Scientist: The target is a bacterial cupin type-2 domain-containing protein: MAEEPRIIIPSEAPGRKTSGGGDLKFFLQKEDGLTCGTFTMQPGDRLSKNVMAHPGDELYYVLKGPAYCDLPDYDNKRVEIREGQAFLIPAGTKHIPNNIPGKREAVVFYMCTKWP

The starting antibody Fv, numbered sequentially along each chain, is: VH: DVQLQESGPSLVKPSQTLSLTCSVTGDSVSNGYWSWIRKFPGNRLEYMGYVYDEGGAYYNPSLKSRISITRDTSKNQYYLDLNSVTTEDTATYYCANGDLAYWGQGTLVTVSA VL: DIVLTQSPATLSVTPGNSVSLSCRASQSVSKDLHWYQQKSHESPRLLIKAASIRLSGIPSRFSGSGSGTDFTLSINSVETEDFGMYFCQQDESRPWTFGGGTKLEIK

Folding the sequences together gives this model.
């Protein structure tokens, strides 16, 4: 699609609630699957009720943190990603983005090379 | 071990909707993504698409106006619907997990008047 | 769409000999190239993922190599159970595509 340059205000961006009650926003969605935006998780929540895995690579950058990601195939390790840190999730990696131990709202920029 | 099994009709008439079910054991269809692939006569394989978390899906552009892939987590099943079939849709249909490591046995669907 | 060209279309071999099967991509797929075996009346079986990673339970006589556009599946000392179709598949660029296959048959 041909588009013009524009400022994207996250609260006005296309988005939806996730099954875990999070807010998912889309800043860019390409036909080949490249997708980025933000997701927001309240304290105690997980992004999805389901275990996630993507056919493409995914990168998180934590804008407001901390945020957490559980890795079922790594003995359910819980990774803490602090504000200003990035976290790479290679294609096919089972992962559970969450804010379960968190005490504050978490806001994460995400980019996935093949989305959905 | 993850196991997948296709079920559905073996004969469908042109212009009808082809509907198949994949029953999964050993994993939940709510986890990750789940695929449909078909093999035409003459050994040509085509990746049809997948269903993903939160009800999202990816469809091969060659099929996107005709294809729907959905799931029912309470039954641990996911489904293929292919609308407006023609004889060119005659193929063996496979369900498979996202990284194509586990496949169902396949089901031949013939589209014939 | 990325076209995967497999050669030869048919490969006749006496058990015990070694063979190489070729898969060429119309553009780079990096290492996102996977190999499947399909025997008569069976579903495809993933042998090698990511060009060179052999799955658990796959005999060590199978190996894969390559990156970018040129990929090879090697079978060292072919056994009678190895006869059947072999397909390559890429998942670098959607739509995911399969090669046309190589039939491995007894000489």

The structures and binding effects discussed here, however plausible, are computed rather than measured.

Is binding better after VL W96E, or not?

Colleague: No, it's predicted to be worse. VL Trp96 rests against target Pro55 and Lys114, and the glutamate variant has no reliable pose. A charge that might complement lysine probably cannot replace the broad ring.

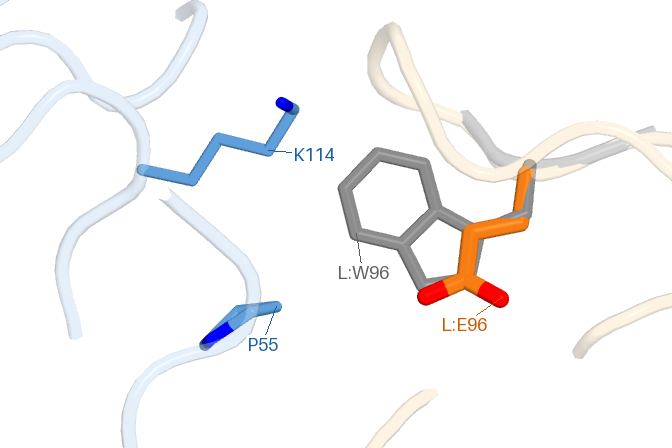
VL W96E, overlaid on the earlier pose near target Pro55 and Lys114, with the old side chain gray, the new orange and the target blue. These views use one predicted model apiece and draw its polar contacts as dashes; the text follows the consensus of the predictions, so the two can differ.

Scientist: Does VH Y33F weaken or strengthen the association?

Colleague: It weakens it, by prediction. VH Tyr33 lies against target Ala53, His54 and Pro55. Phenylalanine lacks only the hydroxyl, yet the pose becomes uncertain, which those contacts don't explain.

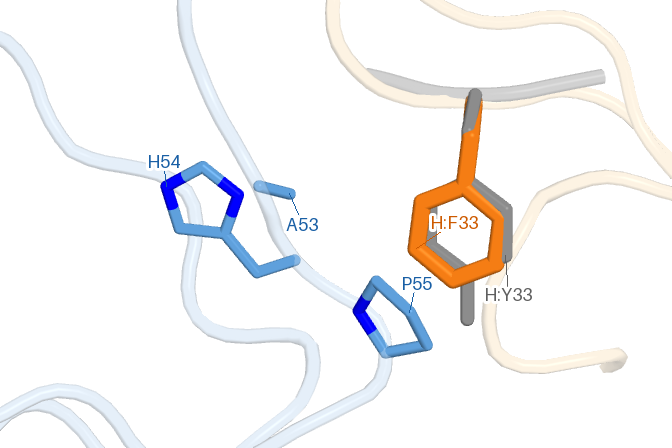
VH Y33F beside target Ala53, His54 and Pro55.

Scientist: Does binding survive VH Y33A + VH Y52F + VH G55E + VL R94E intact?

Colleague: No, predicted binding weakens, with no dependable pose. VH Tyr33 loses its ring, and VH Tyr52 its hydroxyl, the likely hydrogen-bond partner of target His54. VL Arg94, which bonds to the backbone of target Asp32 and Trp115, reverses charge. VH Gly55 has no steady contact to lose. No single change can be blamed.

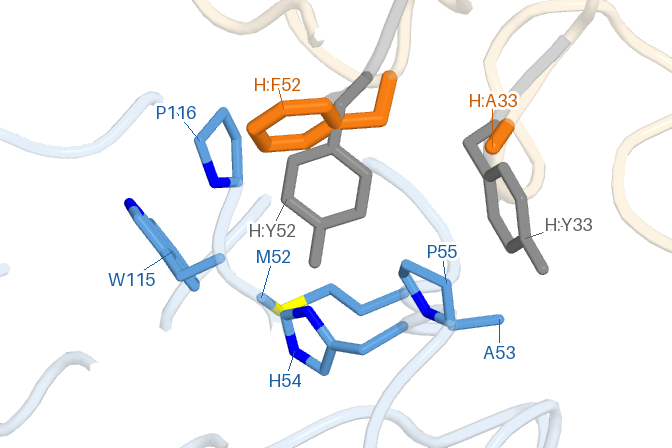
VH Y33A + VH Y52F, overlaid on the earlier pose near target His54, Pro55, Trp115 and Pro116.

Scientist: Is binding better after VH Y33L?

Colleague: No, it's computed to be worse, and leucine can't be placed with confidence. It is hydrophobic, but its branched shape may fit target Ala53, His54 and Pro55 less well than tyrosine.

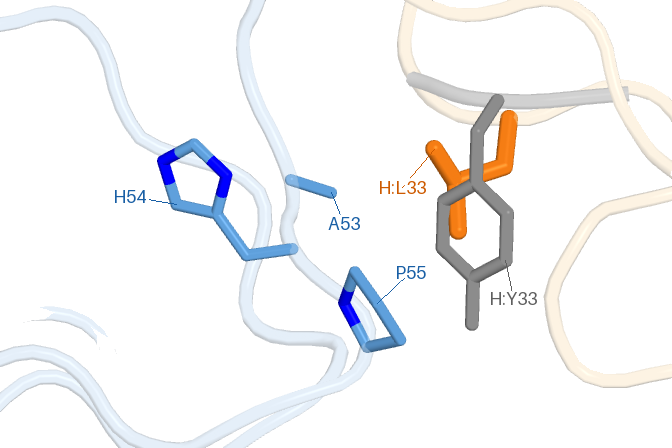
VH Y33L beside target Ala53, His54 and Pro55.

Scientist: Does VH D27S weaken or strengthen binding?

Colleague: It weakens modelled binding and leaves the pose unsettled. VH Asp27 only grazes target Lys94, but opposite charges attract over a distance, so neutral serine may forfeit a useful pull.

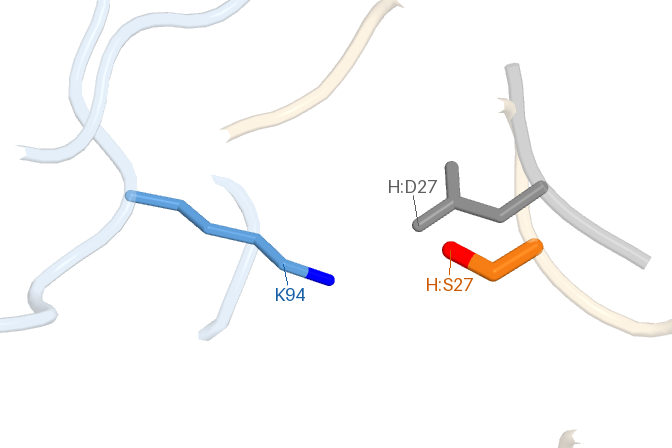
VH D27S near target Lys94.

Scientist: Does binding hold up under VH Y33F + VH D53E + VH E54D + VL R94K?

Colleague: No, it's expected to weaken, and no clear pose emerges. VH Asp53 hydrogen-bonds to target Ser48 and Asn50, VH Glu54 to target Ser19 and Ser48, and VL Arg94 to the target backbone. Keeping charge while altering reach could disrupt such bonds, though VH Y33F is already unfavorable alone.

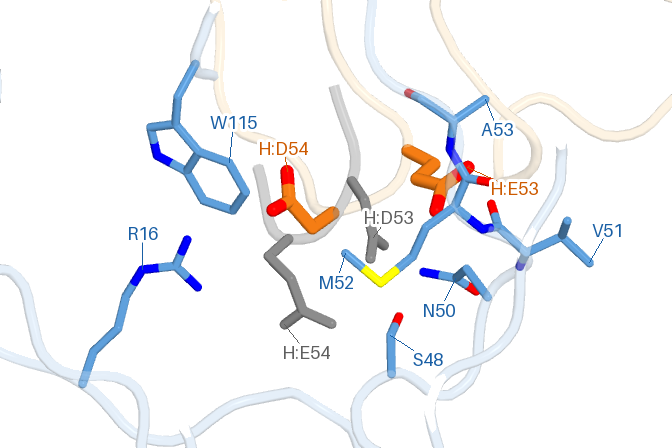
VH D53E + VH E54D, overlaid on the earlier pose near target Arg16, Ser48 and Asn50.

Scientist: Does VH Y33M improve binding, or not?

Colleague: No, the prediction is worse, with no trustworthy placement. Flexible methionine may be a poor substitute for the flat tyrosine against target Ala53, His54 and Pro55.

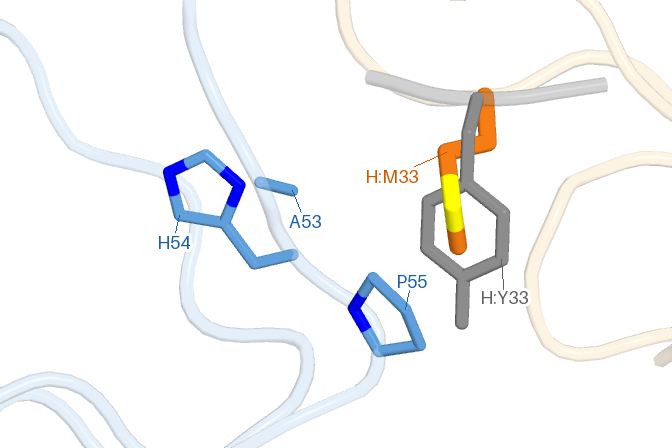
VH Y33M beside target Ala53, His54 and Pro55.

Scientist: Does VL D91E weaken or strengthen the association?

Colleague: Neither, as modelled. Both acids merely brush target Lys114. VL Arg94 gains a hydrogen bond to the backbone of target Pro116, without evident benefit. The starting sequence remains the working design.

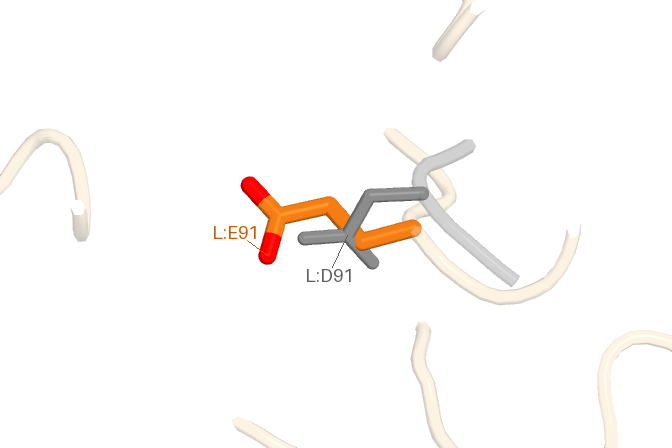
VL D91E, with no target residue close enough to draw.

Scientist: Does binding survive VH D53F intact?

Colleague: Yes, and it's predicted to improve. Aspartate hydrogen-bonds to target Ser48 and Asn50, whereas phenylalanine bonds to that asparagine through its backbone and settles against target Met52 and His54. Burying the ring plausibly outweighs the losses, which include the contacts of VH Ser30 with target Asn50 and the packing of VH Tyr50 against target Pro116. The change enters the working design.

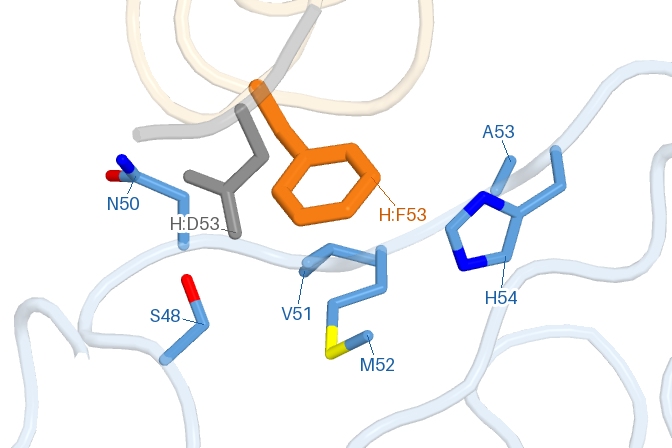
VH D53F among target Ser48, Asn50, Met52 and His54.

Scientist: Is binding better after VH G56L, or not?

Colleague: No, it's predicted to be far worse. VH Gly56 makes no steady target contact, and the variant has no reliable pose, so contacts give no explanation. The loop may need glycine's backbone freedom, or lack room for leucine.

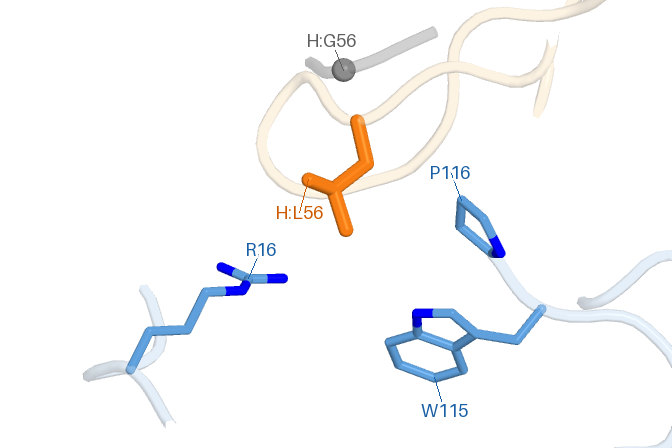
VH G56L near target Arg16, Trp115 and Pro116.

Scientist: Does VH Y52N weaken or strengthen the association?

Colleague: It strengthens it in the prediction, so the working design takes it up. By now VH Tyr52 only leans on target Pro116, which asparagine scarcely reaches. Less contact doesn't explain a gain, though a smaller residue might better accommodate neighboring VH Phe53.

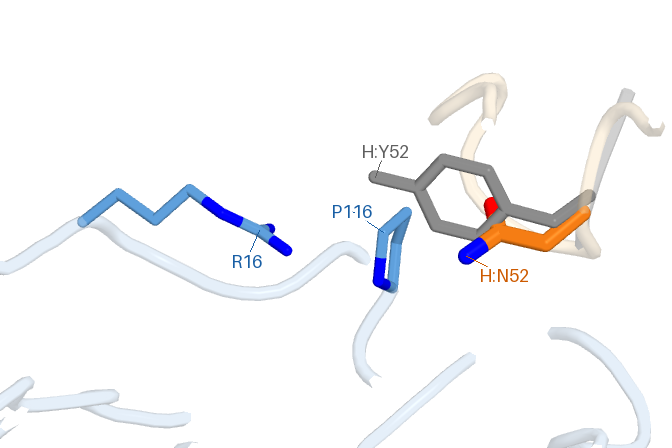
VH Y52N near target Arg16 and Pro116.

Scientist: Does binding come through VH S30V + VH N31T + VH A101Q + VL D91S intact?

Colleague: Yes, and computed binding improves. VH Val30 packs against target Asn50, which serine only skims. VH Thr31 gives up asparagine's hydrogen bond to the backbone of target Val51, but nestles against that valine and target Lys94. VH Phe53 shifts some packing from target Ala53 to Val51. Before and after, VH position 101 has no steady contact and VL position 91 hardly meets target Lys114. Snugger packing by the branched side chains may be responsible, but no change is isolated. All four join the working design.

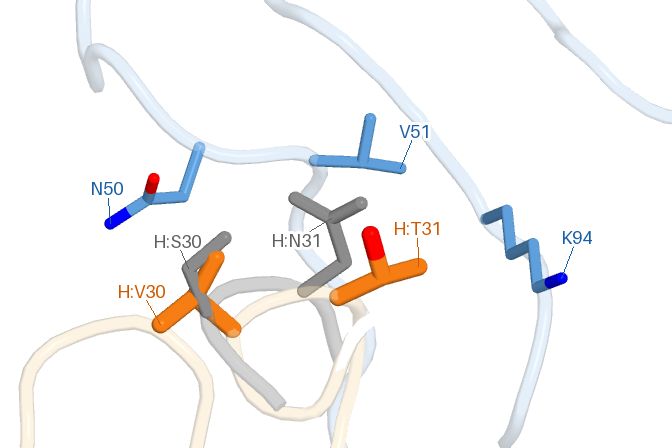
VH S30V + VH N31T beside target Asn50, Val51 and Lys94.

Scientist: Is binding better after VH V30T + VH Y33A + VH F53D + VL R94P?

Colleague: No, it's modelled as far worse, without a credible pose. The rings covering target Val51 through Pro55 disappear, and the VH residue against target Asn50 becomes more polar. Proline also replaces VL Arg94, which touches target Lys114 and bonds to the backbone of target Trp115. Lost packing is a likely cause, though the effects can't be separated.

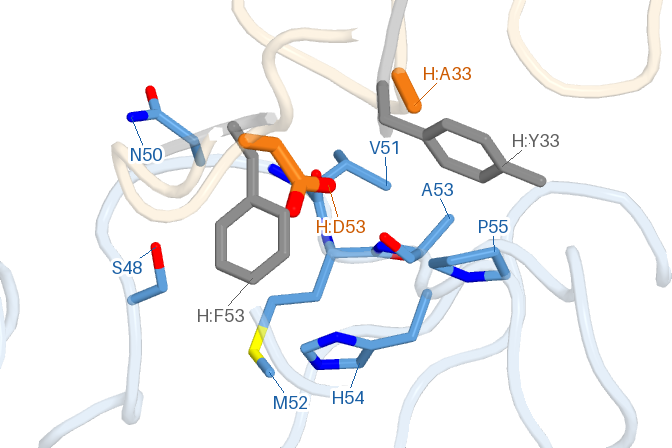
VH Y33A + VH F53D, overlaid on the earlier pose near target Asn50 through Pro55.

Scientist: Does VH D27E + VH Y33F + VL S91R + VL E92S weaken or strengthen binding?

Colleague: Neither; predicted binding is about the same, and the working design stands. VH Asp27 by now forms a salt bridge with target Lys94, which glutamate preserves. VH Phe33 keeps tyrosine's packing partners, while VH Phe53 loses target Val51. VL position 91 still only grazes target Lys114, and VL Ser92 loses the backbone hydrogen bond to it. Since VH Y33F alone hurts the starting design, tolerance for it seems to depend on the surrounding sequence.

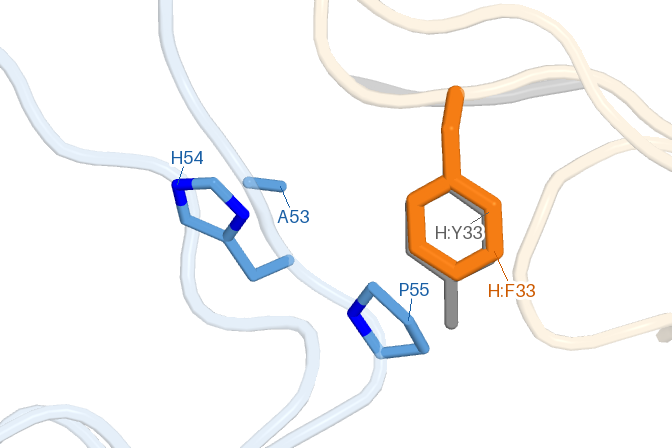
VH Y33F beside target Ala53, His54 and Pro55.

Scientist: Does binding survive VL S93D intact?

Colleague: No, it's expected to weaken. VL Ser93 lightly touches target Lys114, while aspartate makes no steady contact despite its complementary charge. So small a loss doesn't fully explain the result.

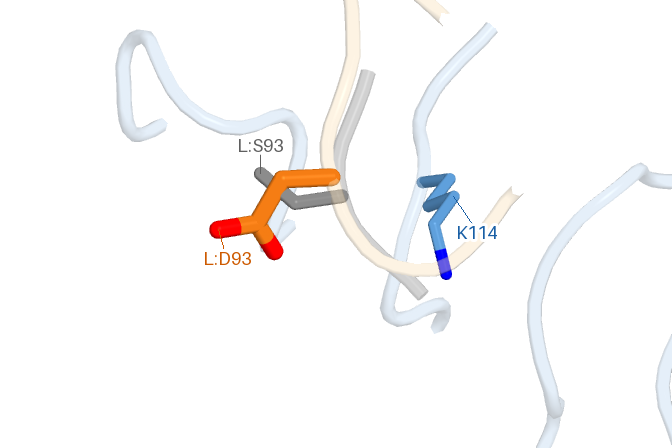
VL S93D near target Lys114.

Scientist: Is binding better after VL E92Y, or not?

Colleague: Not better; it's essentially unchanged in the prediction, so the change isn't kept. Both residues hydrogen-bond to target Lys114 through their own backbone, which probably explains why this swap matters little.

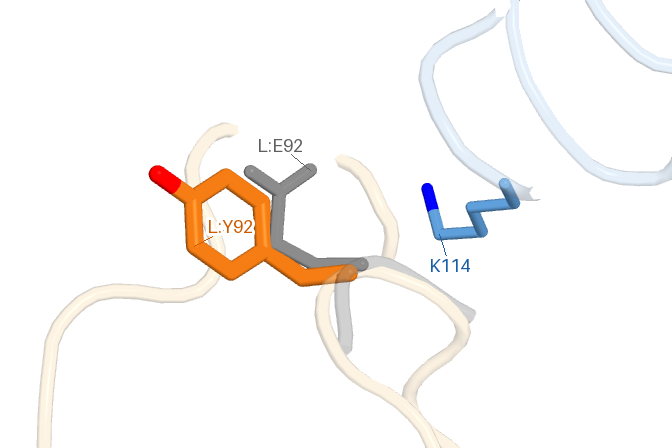
VL E92Y near target Lys114.

Scientist: Does VH V30A + VH Y33I + VH F53I + VL S93N weaken or strengthen the association?

Colleague: It greatly weakens the computed association, and the pose is unresolved. Alanine offers target Asn50 less surface, isoleucines replace both rings along target Val51 through Pro55, and asparagine replaces a serine that just reaches target Lys114. Hydrophobicity without a flat shape may be insufficient, but the changes aren't separable.

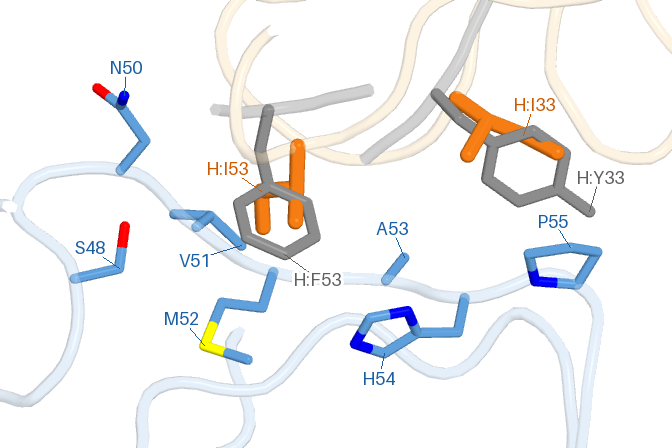
VH Y33I + VH F53I, overlaid on the earlier pose near target Asn50 through Pro55.

Scientist: Which design is best overall?

Colleague: The one carrying VH S30V + VH N31T + VH Y52N + VH D53F + VH A101Q + VL D91S. It is predicted to bind far better than the start, with a confidently modelled interface.

Its sequence is: VH: DVQLQESGPSLVKPSQTLSLTCSVTGDSVVTGYWSWIRKFPGNRLEYMGYVNFEGGAYYNPSLKSRISITRDTSKNQYYLDLNSVTTEDTATYYCANGDLQYWGQGTLVTVSA VL: DIVLTQSPATLSVTPGNSVSLSCRASQSVSKDLHWYQQKSHESPRLLIKAASIRLSGIPSRFSGSGSGTDFTLSINSVETEDFGMYFCQQSESRPWTFGGGTKLEIK

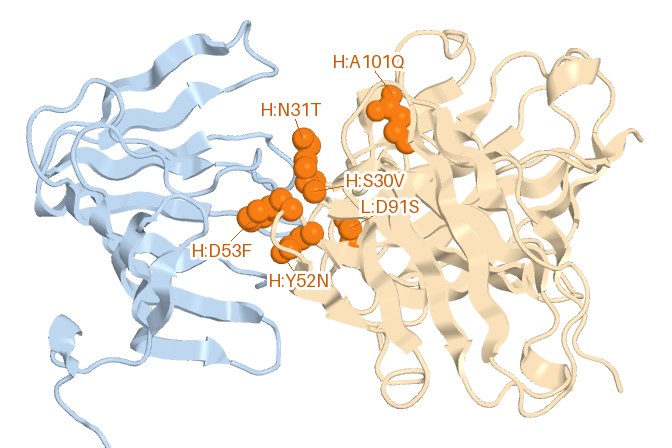
The whole final complex, with the target pale blue, the binder pale orange and side chains that differ from the start as orange spheres.

Scientist: What does this target want from a binder?

Colleague: The predictions favor close packing along target Asn50 through Pro55. That means aromatic rings at VH Tyr33 and VH Phe53, compact branched side chains at VH Val30 and VH Thr31, and a backbone hydrogen bond from VH Gly32 to target Val51. Beside VH Phe53, asparagine is preferred to tyrosine at VH position 52.

Around that patch, they favor acids at VH positions 27 and 54, paired with target Lys94 and Arg16 respectively. The rings of VH Tyr50 and VL Trp96 meet target Pro55, while VL Arg94 and the backbone of VL position 92 hold the target's tail around Lys114.

They argue against nonaromatic residues at VH position 33, serine at VH position 27, leucine in place of VH Gly56, and acids at VL positions 93 and 96, even with a target lysine close by.